The binder covers a mostly helical surface of an aldehyde dehydrogenase from Candidatus Paracaedibacteraceae, where hydrophobic side chains lie among charged ones.

The target sequence, possibly a single domain, is: MSADSVSILNELIQITKDSEEGFRTAAENVKEPSLKQLFLEKAESCNSAITDLQRKVKEIGSRPAESGSLLGAMHRVWVSIKGTLTGQDDLAILRECERGEDAIKAAYAKALKSNLSEEIRPLIQKQYDGVIKDHDTIRDLRDKYANAQ

The starting design, a 66-residue minibinder, is: EIEFSEEEEREFRRYAERFIELAEKIEERARSGDGDIDKLIRAAEKLFDAMREFYYKRFEEYFRNQ

The two are predicted to dock like this:
Amino acid sequence: MSADSVSILNELIQITKDSEEGFRTAAENVKEPSLKQLFLEKAESCNSAITDLQRKVKEIGSRPAESGSLLGAMHRVWVSIKGTLTGQDDLAILRECERGEDAIKAAYAKALKSNLSEEIRPLIQKQYDGVIKDHDTIRDLRDKYANAQ
Amino acid sequence: EIEFSEEEEREFRRYAERFIELAEKIEERARSGDGDIDKLIRAAEKLFDAMREFYYKRFEEYFRNQ
Repeated sequence: MSADSVSILNELIQITKDSEEGFRTAAENVKEPSLKQLFLEKAESCNSAITDLQRKVKEIGSRPAESGSLLGAMHRVWVSIKGTLTGQDDLAILRECERGEDAIKAAYAKALKSNLSEEIRPLIQKQYDGVIKDHDTIRDLRDKYANAQ
Repeated sequence: EIEFSEEEEREFRRYAERFIELAEKIEERARSGDGDIDKLIRAAEKLFDAMREFYYKRFEEYFRNQ
């Protein structure tokens, strides 16, 4: 296995961990119960994706990443500020979620363009397809909330 | 795992520290209702966007070198 594949997997683990924690923070900051439930479900999906990535790193014989990034921690602070300042404006929180989903979608797309081993590529492609669906769901909700204003 | 140089890590940490300071000021002024909070919000947003750009530029460089 190439060391590049391990590094790519660990980077995806880190950014997906940021996304999981971001959805949990967003759930704390929205008013609409259906959005709160959706964000908690997205967080659980992220957790499942992280587990699969970590398992693959262990199978390669390396130590998997276990934590998010400082950037992700700063983003969660920003989401909490927005929730406080806007009185839990669900549209504002959706916009920040979409920004986060743009980043994870871009990270997966770049990973797939890199020289991934054939052993790993199917897992990353499957997760990327899910990331696209999640991004589009958030965008559609943001549009719905923007139109209702 | 993306590796920052010692200089890059110091720069990113400096941005993060300033962002936390702005966040604390924003929360304080929102709670008290005093002062011009809009300028602080714009500064925090610009700083967060700079941190995001810095992080993902490093990520792009890593994948270009694969």

All structures and changes in binding described here are computed, and none has been checked by experiment. Each step makes substitutions in the template, meaning the best design so far, and is judged against it.

## Step 1: Y55P

It seems from the prediction that Y55P is unfavorable to binding. Neither design has a reliable placement on the target, so contacts cannot explain this. Proline lacks a backbone amide hydrogen and may disturb the binder's second helix, where this position sits. The starting design remains the template.

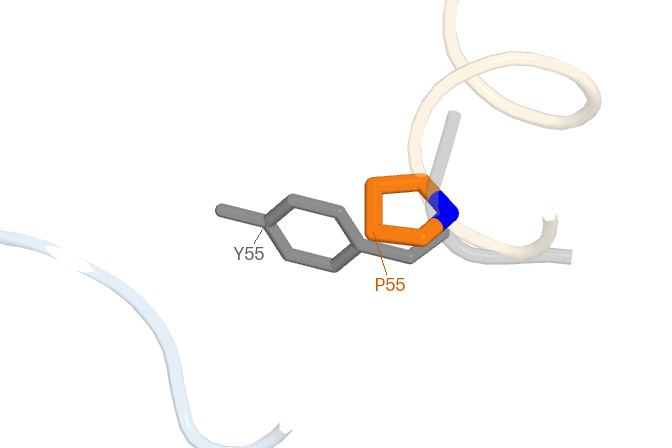
Y55P, with the old binder laid onto the new pose, shows the old side chain in gray and the new in orange, while target residues, blue in other close-ups, are too distant to appear. These views use one predicted model apiece and draw its polar contacts as dashes; the text follows the consensus of the predictions, so the two can differ.

## Step 2: I26Y and Q66V

Owing to I26Y in the first helix and Q66V at the C-terminus, the modelled complex weakens. The binder's position is still uncertain, leaving no structural basis for blaming either substitution. Both are dropped.

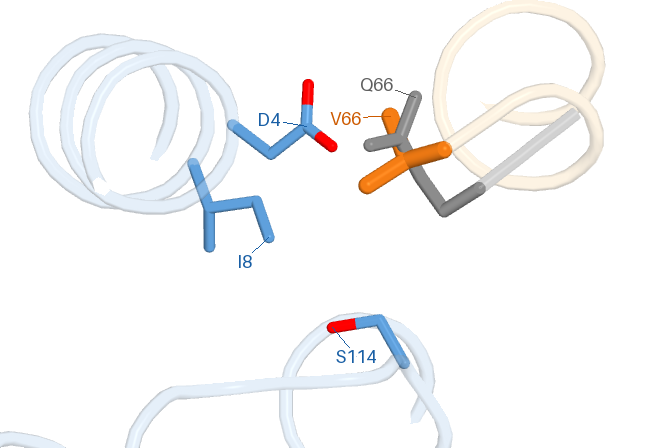
Q66V is shown with target D4, I8 and S114.

## Step 3: F63L

The F63L variant is expected to gain a great deal of affinity. The binder now adopts a well-defined pose, with L63, late in the second helix, resting against target I8, K110, A111 and S114. Branched leucine plausibly fits this patch where a larger, rigid ring does not. This variant becomes the template.

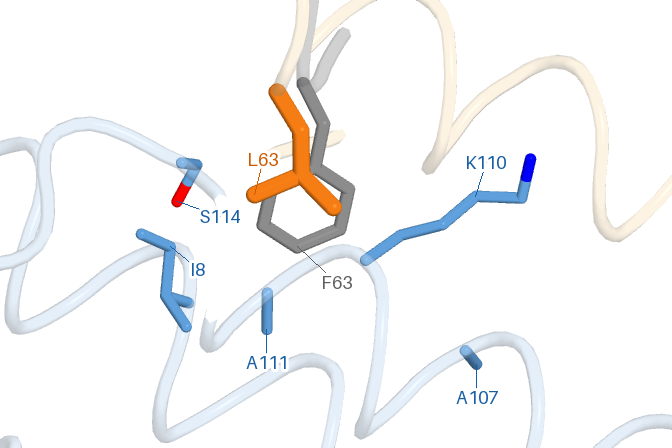
F63L is shown among target I8, A107, K110, A111 and S114.

## Step 4: F12L, R13Y and L63Q

In silico, the affinity of the variant carrying F12L, R13Y and L63Q declines sharply. In the template, binder F12 meets target L70 and L71, binder R13 grazes target L70, and binder L63 fills its patch. The variant has no dependable pose. Placing polar glutamine on that patch is a likely cause, although the first-helix substitutions may contribute. None is kept.

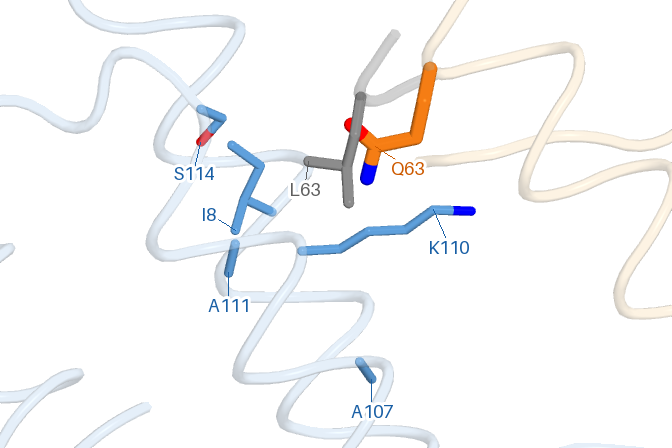
L63Q is shown among target I8, A107, K110, A111 and S114.

## Step 5: Y62W

Our model suggests that Y62W hinders recognition of the target. Either ring at this second-helix position lies against target S7 and I8, but only tyrosine hydrogen-bonds to target D4. The salt bridge from binder R58 to target E11 also disappears, as does some packing by binder R52 and Y56. These losses may outweigh a new backbone hydrogen bond from binder I2 to target E11. Tyrosine stays.

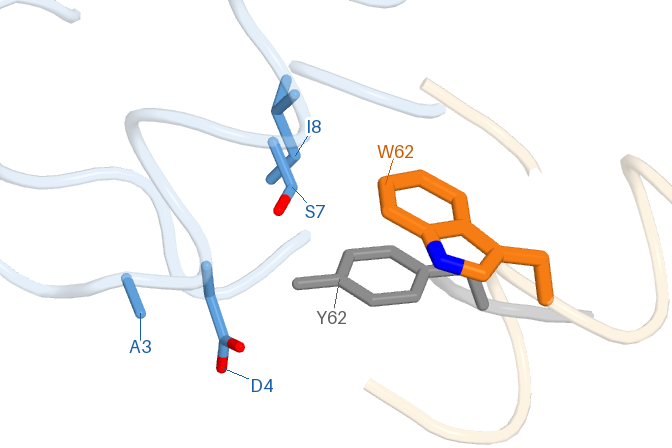
Y62W appears beside target A3, D4, S7 and I8.

## Step 6: E1G, R13D and I20M

Relative to the template, E1G, R13D and I20M strengthen the predicted association. Binder positions 1 and 13 only skim the target before and after, and methionine at position 20 meets target M74 and V77 as isoleucine does. The benefit may be indirect, since the backbone of binder I2 gains a hydrogen bond to target E11 and binder M51 reaches target L71. All three are carried forward, with no way to divide the credit.

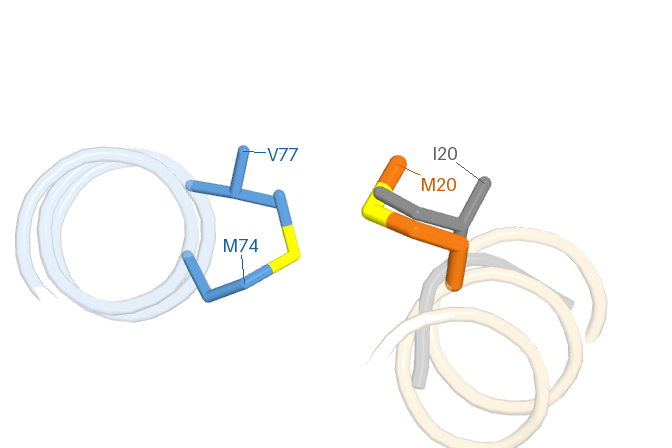
I20M appears beside target M74 and V77.

## Step 7: Y55R

Placed in the template, Y55R seems highly unfavorable to predicted binding. Tyrosine hydrogen-bonds to target E11 and lies against target S69 and L71. Arginine keeps these partners, forming a salt bridge with E11, but binder R58 loses its own bridge to that residue, and binder R52 and Y56 lose packing. The flexible, charged chain probably supports this part of the interface less well than the ring. The template is unchanged.

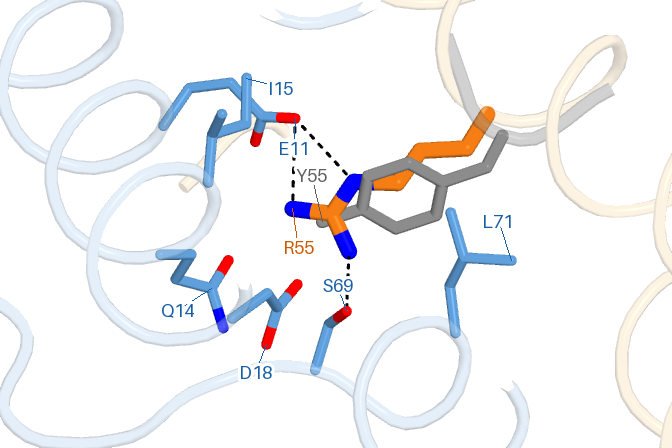
Y55R is shown with target E11, Q14, I15, D18, S69 and L71.

## Step 8: M20F, E27I and R52W

With M20F, E27I and R52W together, the computed complex weakens. Binder F20 adds contact with target L70, while position 27 loses its light touch on target I81. At binder position 52, tryptophan extends to target H75 and G100 and removes a positive charge near target R99, but forfeits the salt bridge to target E96. Binder I2 also releases target S7 and E11. The cause is not isolated, and the set is discarded.

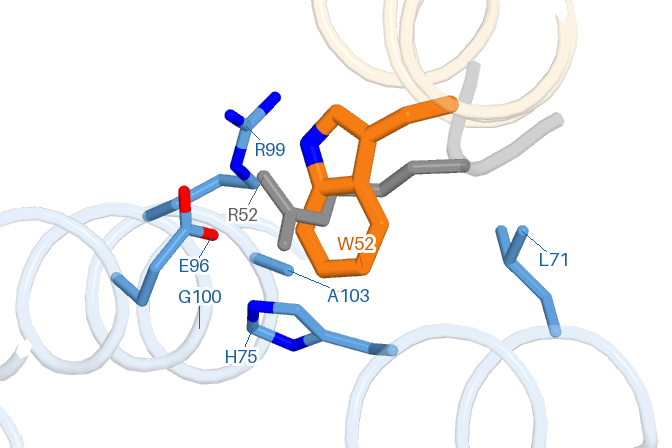
R52W is shown with target L71, H75, E96, R99, G100 and A103.

## Step 9: F48L

The F48L variant is predicted to gain affinity for the target. Leucine, midway along the second helix, retains contact with target M74, H75 and W78 while giving up L71. Binder I26 and I41 now reach target W78, and binder E27 meets target I81, suggesting that the smaller side chain lets both helices settle around the target's tryptophan. Binder R52 loses both its bridge to target E96 and its proximity to target R99. F48L joins the template.

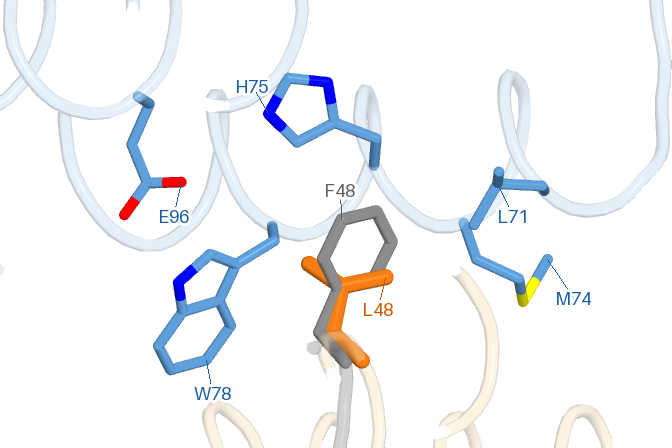
F48L appears among target L71, M74, H75, W78 and E96.

## Step 10: A23I and Y56L

In silico, the variant with A23I and Y56L improves on the template's affinity. Where binder A23 only brushes target V77 and I81, isoleucine engages both and W78, plausibly filling spare hydrophobic space. Leucine at binder position 56 keeps target A103 and A107 and exchanges I15 and L71 for A106 and K110. Binder R52 gains a hydrogen bond to target H75, while binder F12 leaves target L70 and L71. Either substitution could be responsible, and both are retained.

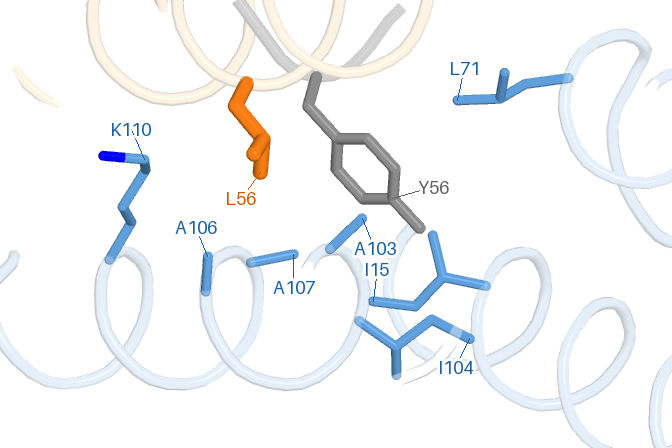
Y56L is shown with target I15, L71, A103, A106, A107 and K110.

## Step 11: I37K

Our model suggests that I37K has little effect on recognition of the target. Isoleucine at this second-helix position scarcely reaches target L85, whereas the longer lysine lies against it. Such peripheral contact apparently adds little, and the template keeps isoleucine.

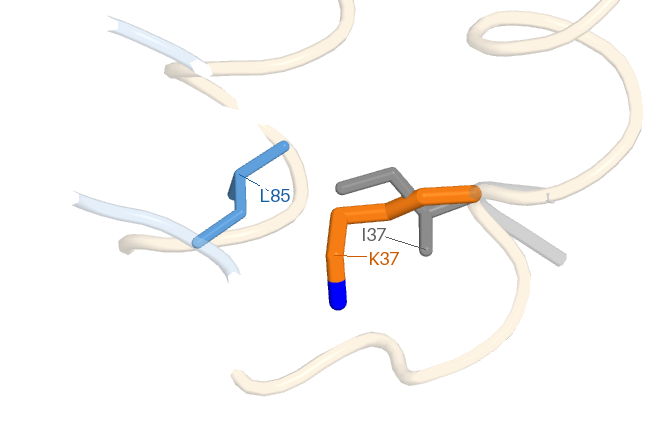
I37K appears beside target L85.

## Step 12: I26V, Y55R and Y62W

Relative to the template, I26V, Y55R and Y62W weaken the modelled association. The shorter valine loses target W78 and only grazes I81 and L85. Binder R55 forms salt bridges with target E11 and D18, and binder W62 covers target D4, S7 and I8. These additions apparently fail to repay the loss of binder I26's packing and Y55's ring, though the effects cannot be separated. None is adopted.

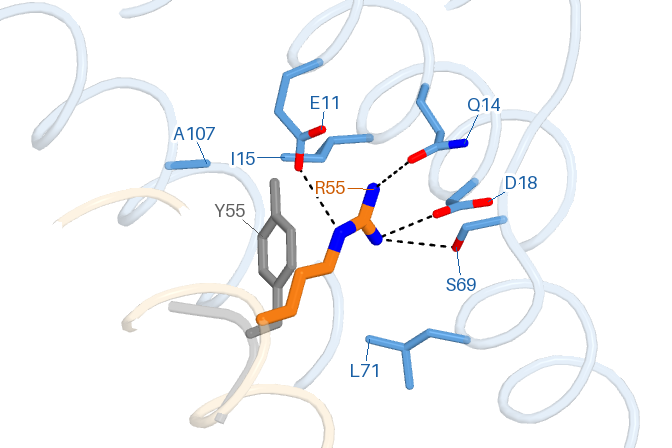
Y55R is shown with target E11, Q14, I15, D18, S69, L71 and A107.

## Step 13: E45D, R52Y and L56A

Together, E45D, R52Y and L56A seem inconsequential for predicted binding. On the second helix, binder D45 keeps the salt bridge to target K82, adds one to R99 and hydrogen-bonds to W78. Binder Y52 preserves the hydrogen bond to target H75. Alanine at binder position 56, however, abandons target A103, A106 and A107 and hardly reaches K110. Gains and losses may cancel, and the template stands.

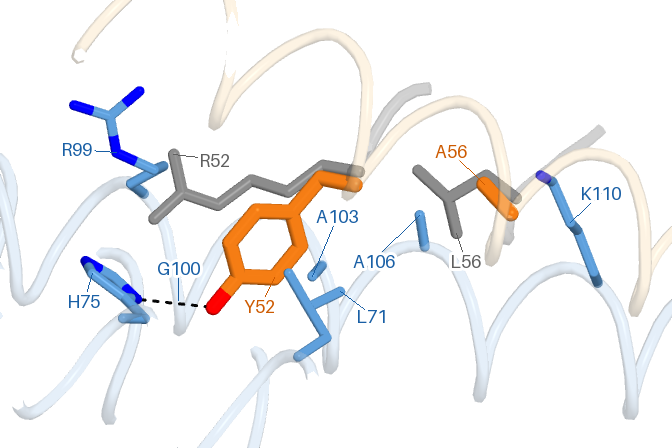
R52Y and L56A appear with target L71, H75, R99, G100, A103, A106 and K110.

## Step 14: Y55R

Owing to Y55R, now made alone in the current template, the predicted complex weakens. Arginine bridges to target D18 and hydrogen-bonds to S69, but gives up tyrosine's hydrogen bond to target E11 and its packing against E11 and I15. As in step 7, a salt bridge appears to be a poor exchange for a ring that both packs and hydrogen-bonds. Tyrosine is retained.

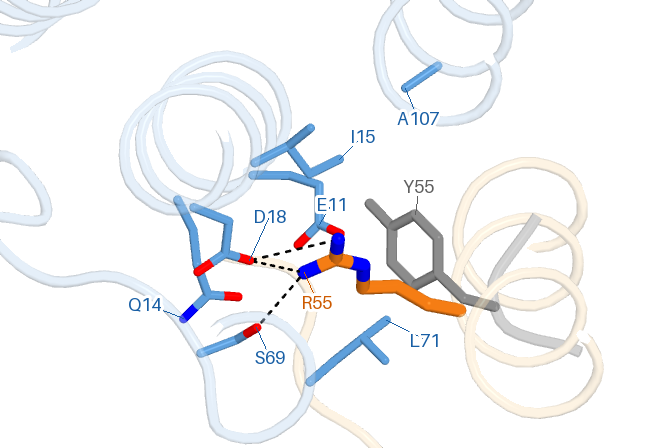
Y55R appears among target E11, Q14, I15, D18, S69, L71 and A107.

## Step 15: F19W

The F19W variant is expected to lose affinity for the target. Phenylalanine on the first helix touches target M74, V77 and W78, whereas tryptophan loses V77. Binder A16, M20 and I23 also shed contacts, so the larger ring may prop this helix away from the surface. The substitution is set aside.

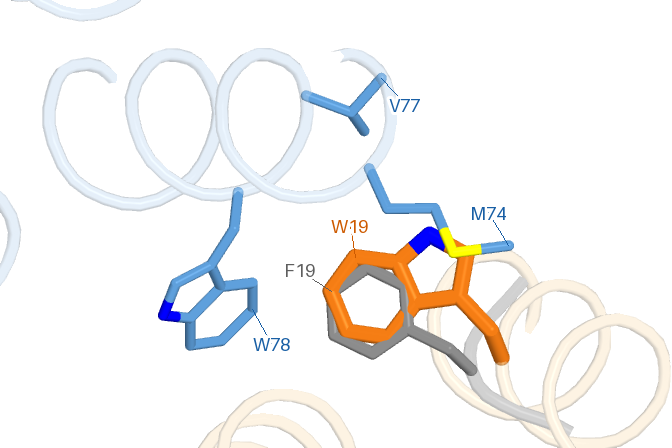
F19W is shown with target M74, V77 and W78.

## Step 16: R52I, E61R and Y62W

In silico, the variant with R52I, E61R and Y62W has an affinity on par with the template's. Binder I52 keeps target L71, R99 and A103 without the hydrogen bond to H75. Binder position 61 has no lasting contact in either form, and binder W62 leans on target S7 and I8. Binder A16, F19 and I23 lose some packing, perhaps offset by binder F12 reaching target L70, L71 and M74. First-helix losses alone therefore need not explain the declines in other steps. The template is kept.

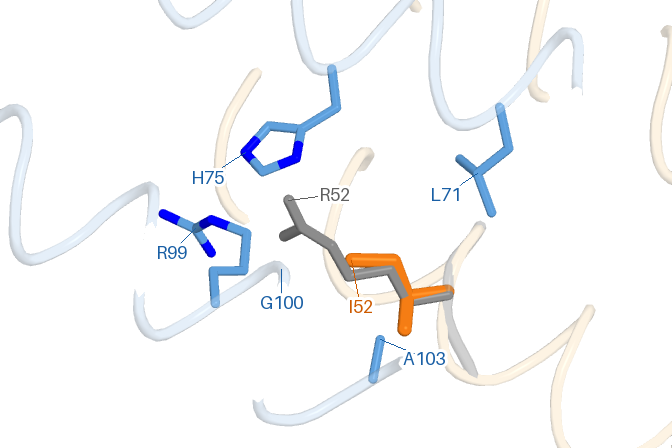
R52I is shown with target L71, H75, R99, G100 and A103.

## Step 17: E3K

Our model suggests that E3K leaves recognition of the target essentially unchanged. Neither side chain, in the binder's N-terminal loop, makes persistent contact with the target, which probably explains why charge reversal is tolerated. Glutamate stays.

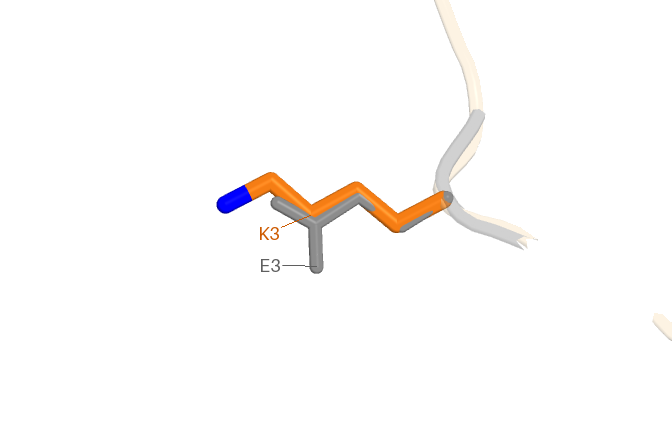
E3K is shown with no target residue near enough to draw.

## Step 18: Y55R and Y62W

Relative to the template, Y55R and Y62W weaken the computed association. Binder R55 forms a salt bridge with target E11 and hydrogen bonds with Q14 and S69, but no longer covers I15. Binder W62 lies against target D4, S7 and I8. Since Y62W is tolerated within step 16 and Y55R is unfavorable alone, losing the tyrosine at position 55 is the likelier cause. Neither is kept.

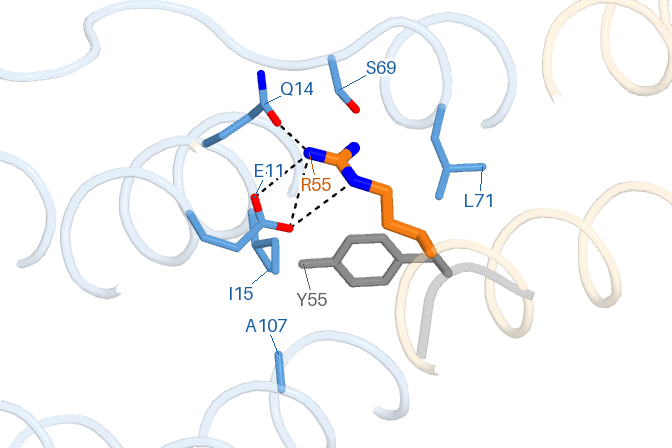
Y55R is shown with target E11, Q14, I15, S69, L71 and A107.

## The resulting interface

The best design is the template from step 10, which carries E1G, R13D, I20M, A23I, F48L, Y56L and F63L. It has a confidently modelled interface and is predicted to bind far better than the starting design.

Its sequence is: GIEFSEEEEREFDRYAERFMELIEKIEERARSGDGDIDKLIRAAEKLLDAMREFYLKRFEEYLRNQ

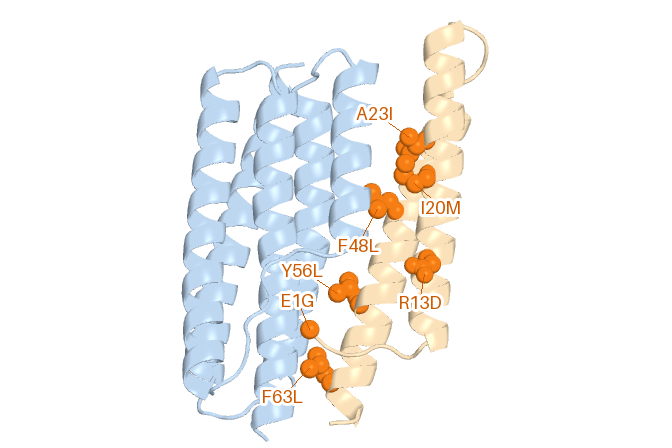
The whole final complex shows the target in pale blue, the binder in pale orange and the side chains that differ from the start as orange spheres.

The predictions favor a binder that covers this target's hydrophobic patches with side chains of fitting size. The clearest cases, each tested alone, are leucine over phenylalanine at binder position 63, against target I8, K110 and A111, and at position 48, against target M74, H75 and W78. Binder F19, I23, I26 and I41 also gather around target W78, while binder L56 and F59 cover the alanine-rich stretch from target A103 to A111. The gain from I23 and L56 is established only for the pair.

At binder position 55 the predictions favor tyrosine, which hydrogen-bonds to target E11 while covering I15 and L71. Salt bridges from binder E45 to target K82 and from binder E60 to target K110 flank the interface, although their worth is not tested separately. Binder positions 3 and 37 accept lysine, and position 52 accepts tyrosine or isoleucine in combination with other substitutions.

The predictions argue against proline or arginine at binder position 55, tryptophan at 19, tryptophan on its own at 62, and probably a polar residue at 63. On this surface, they favor close hydrophobic fit over added bulk or extra salt bridges.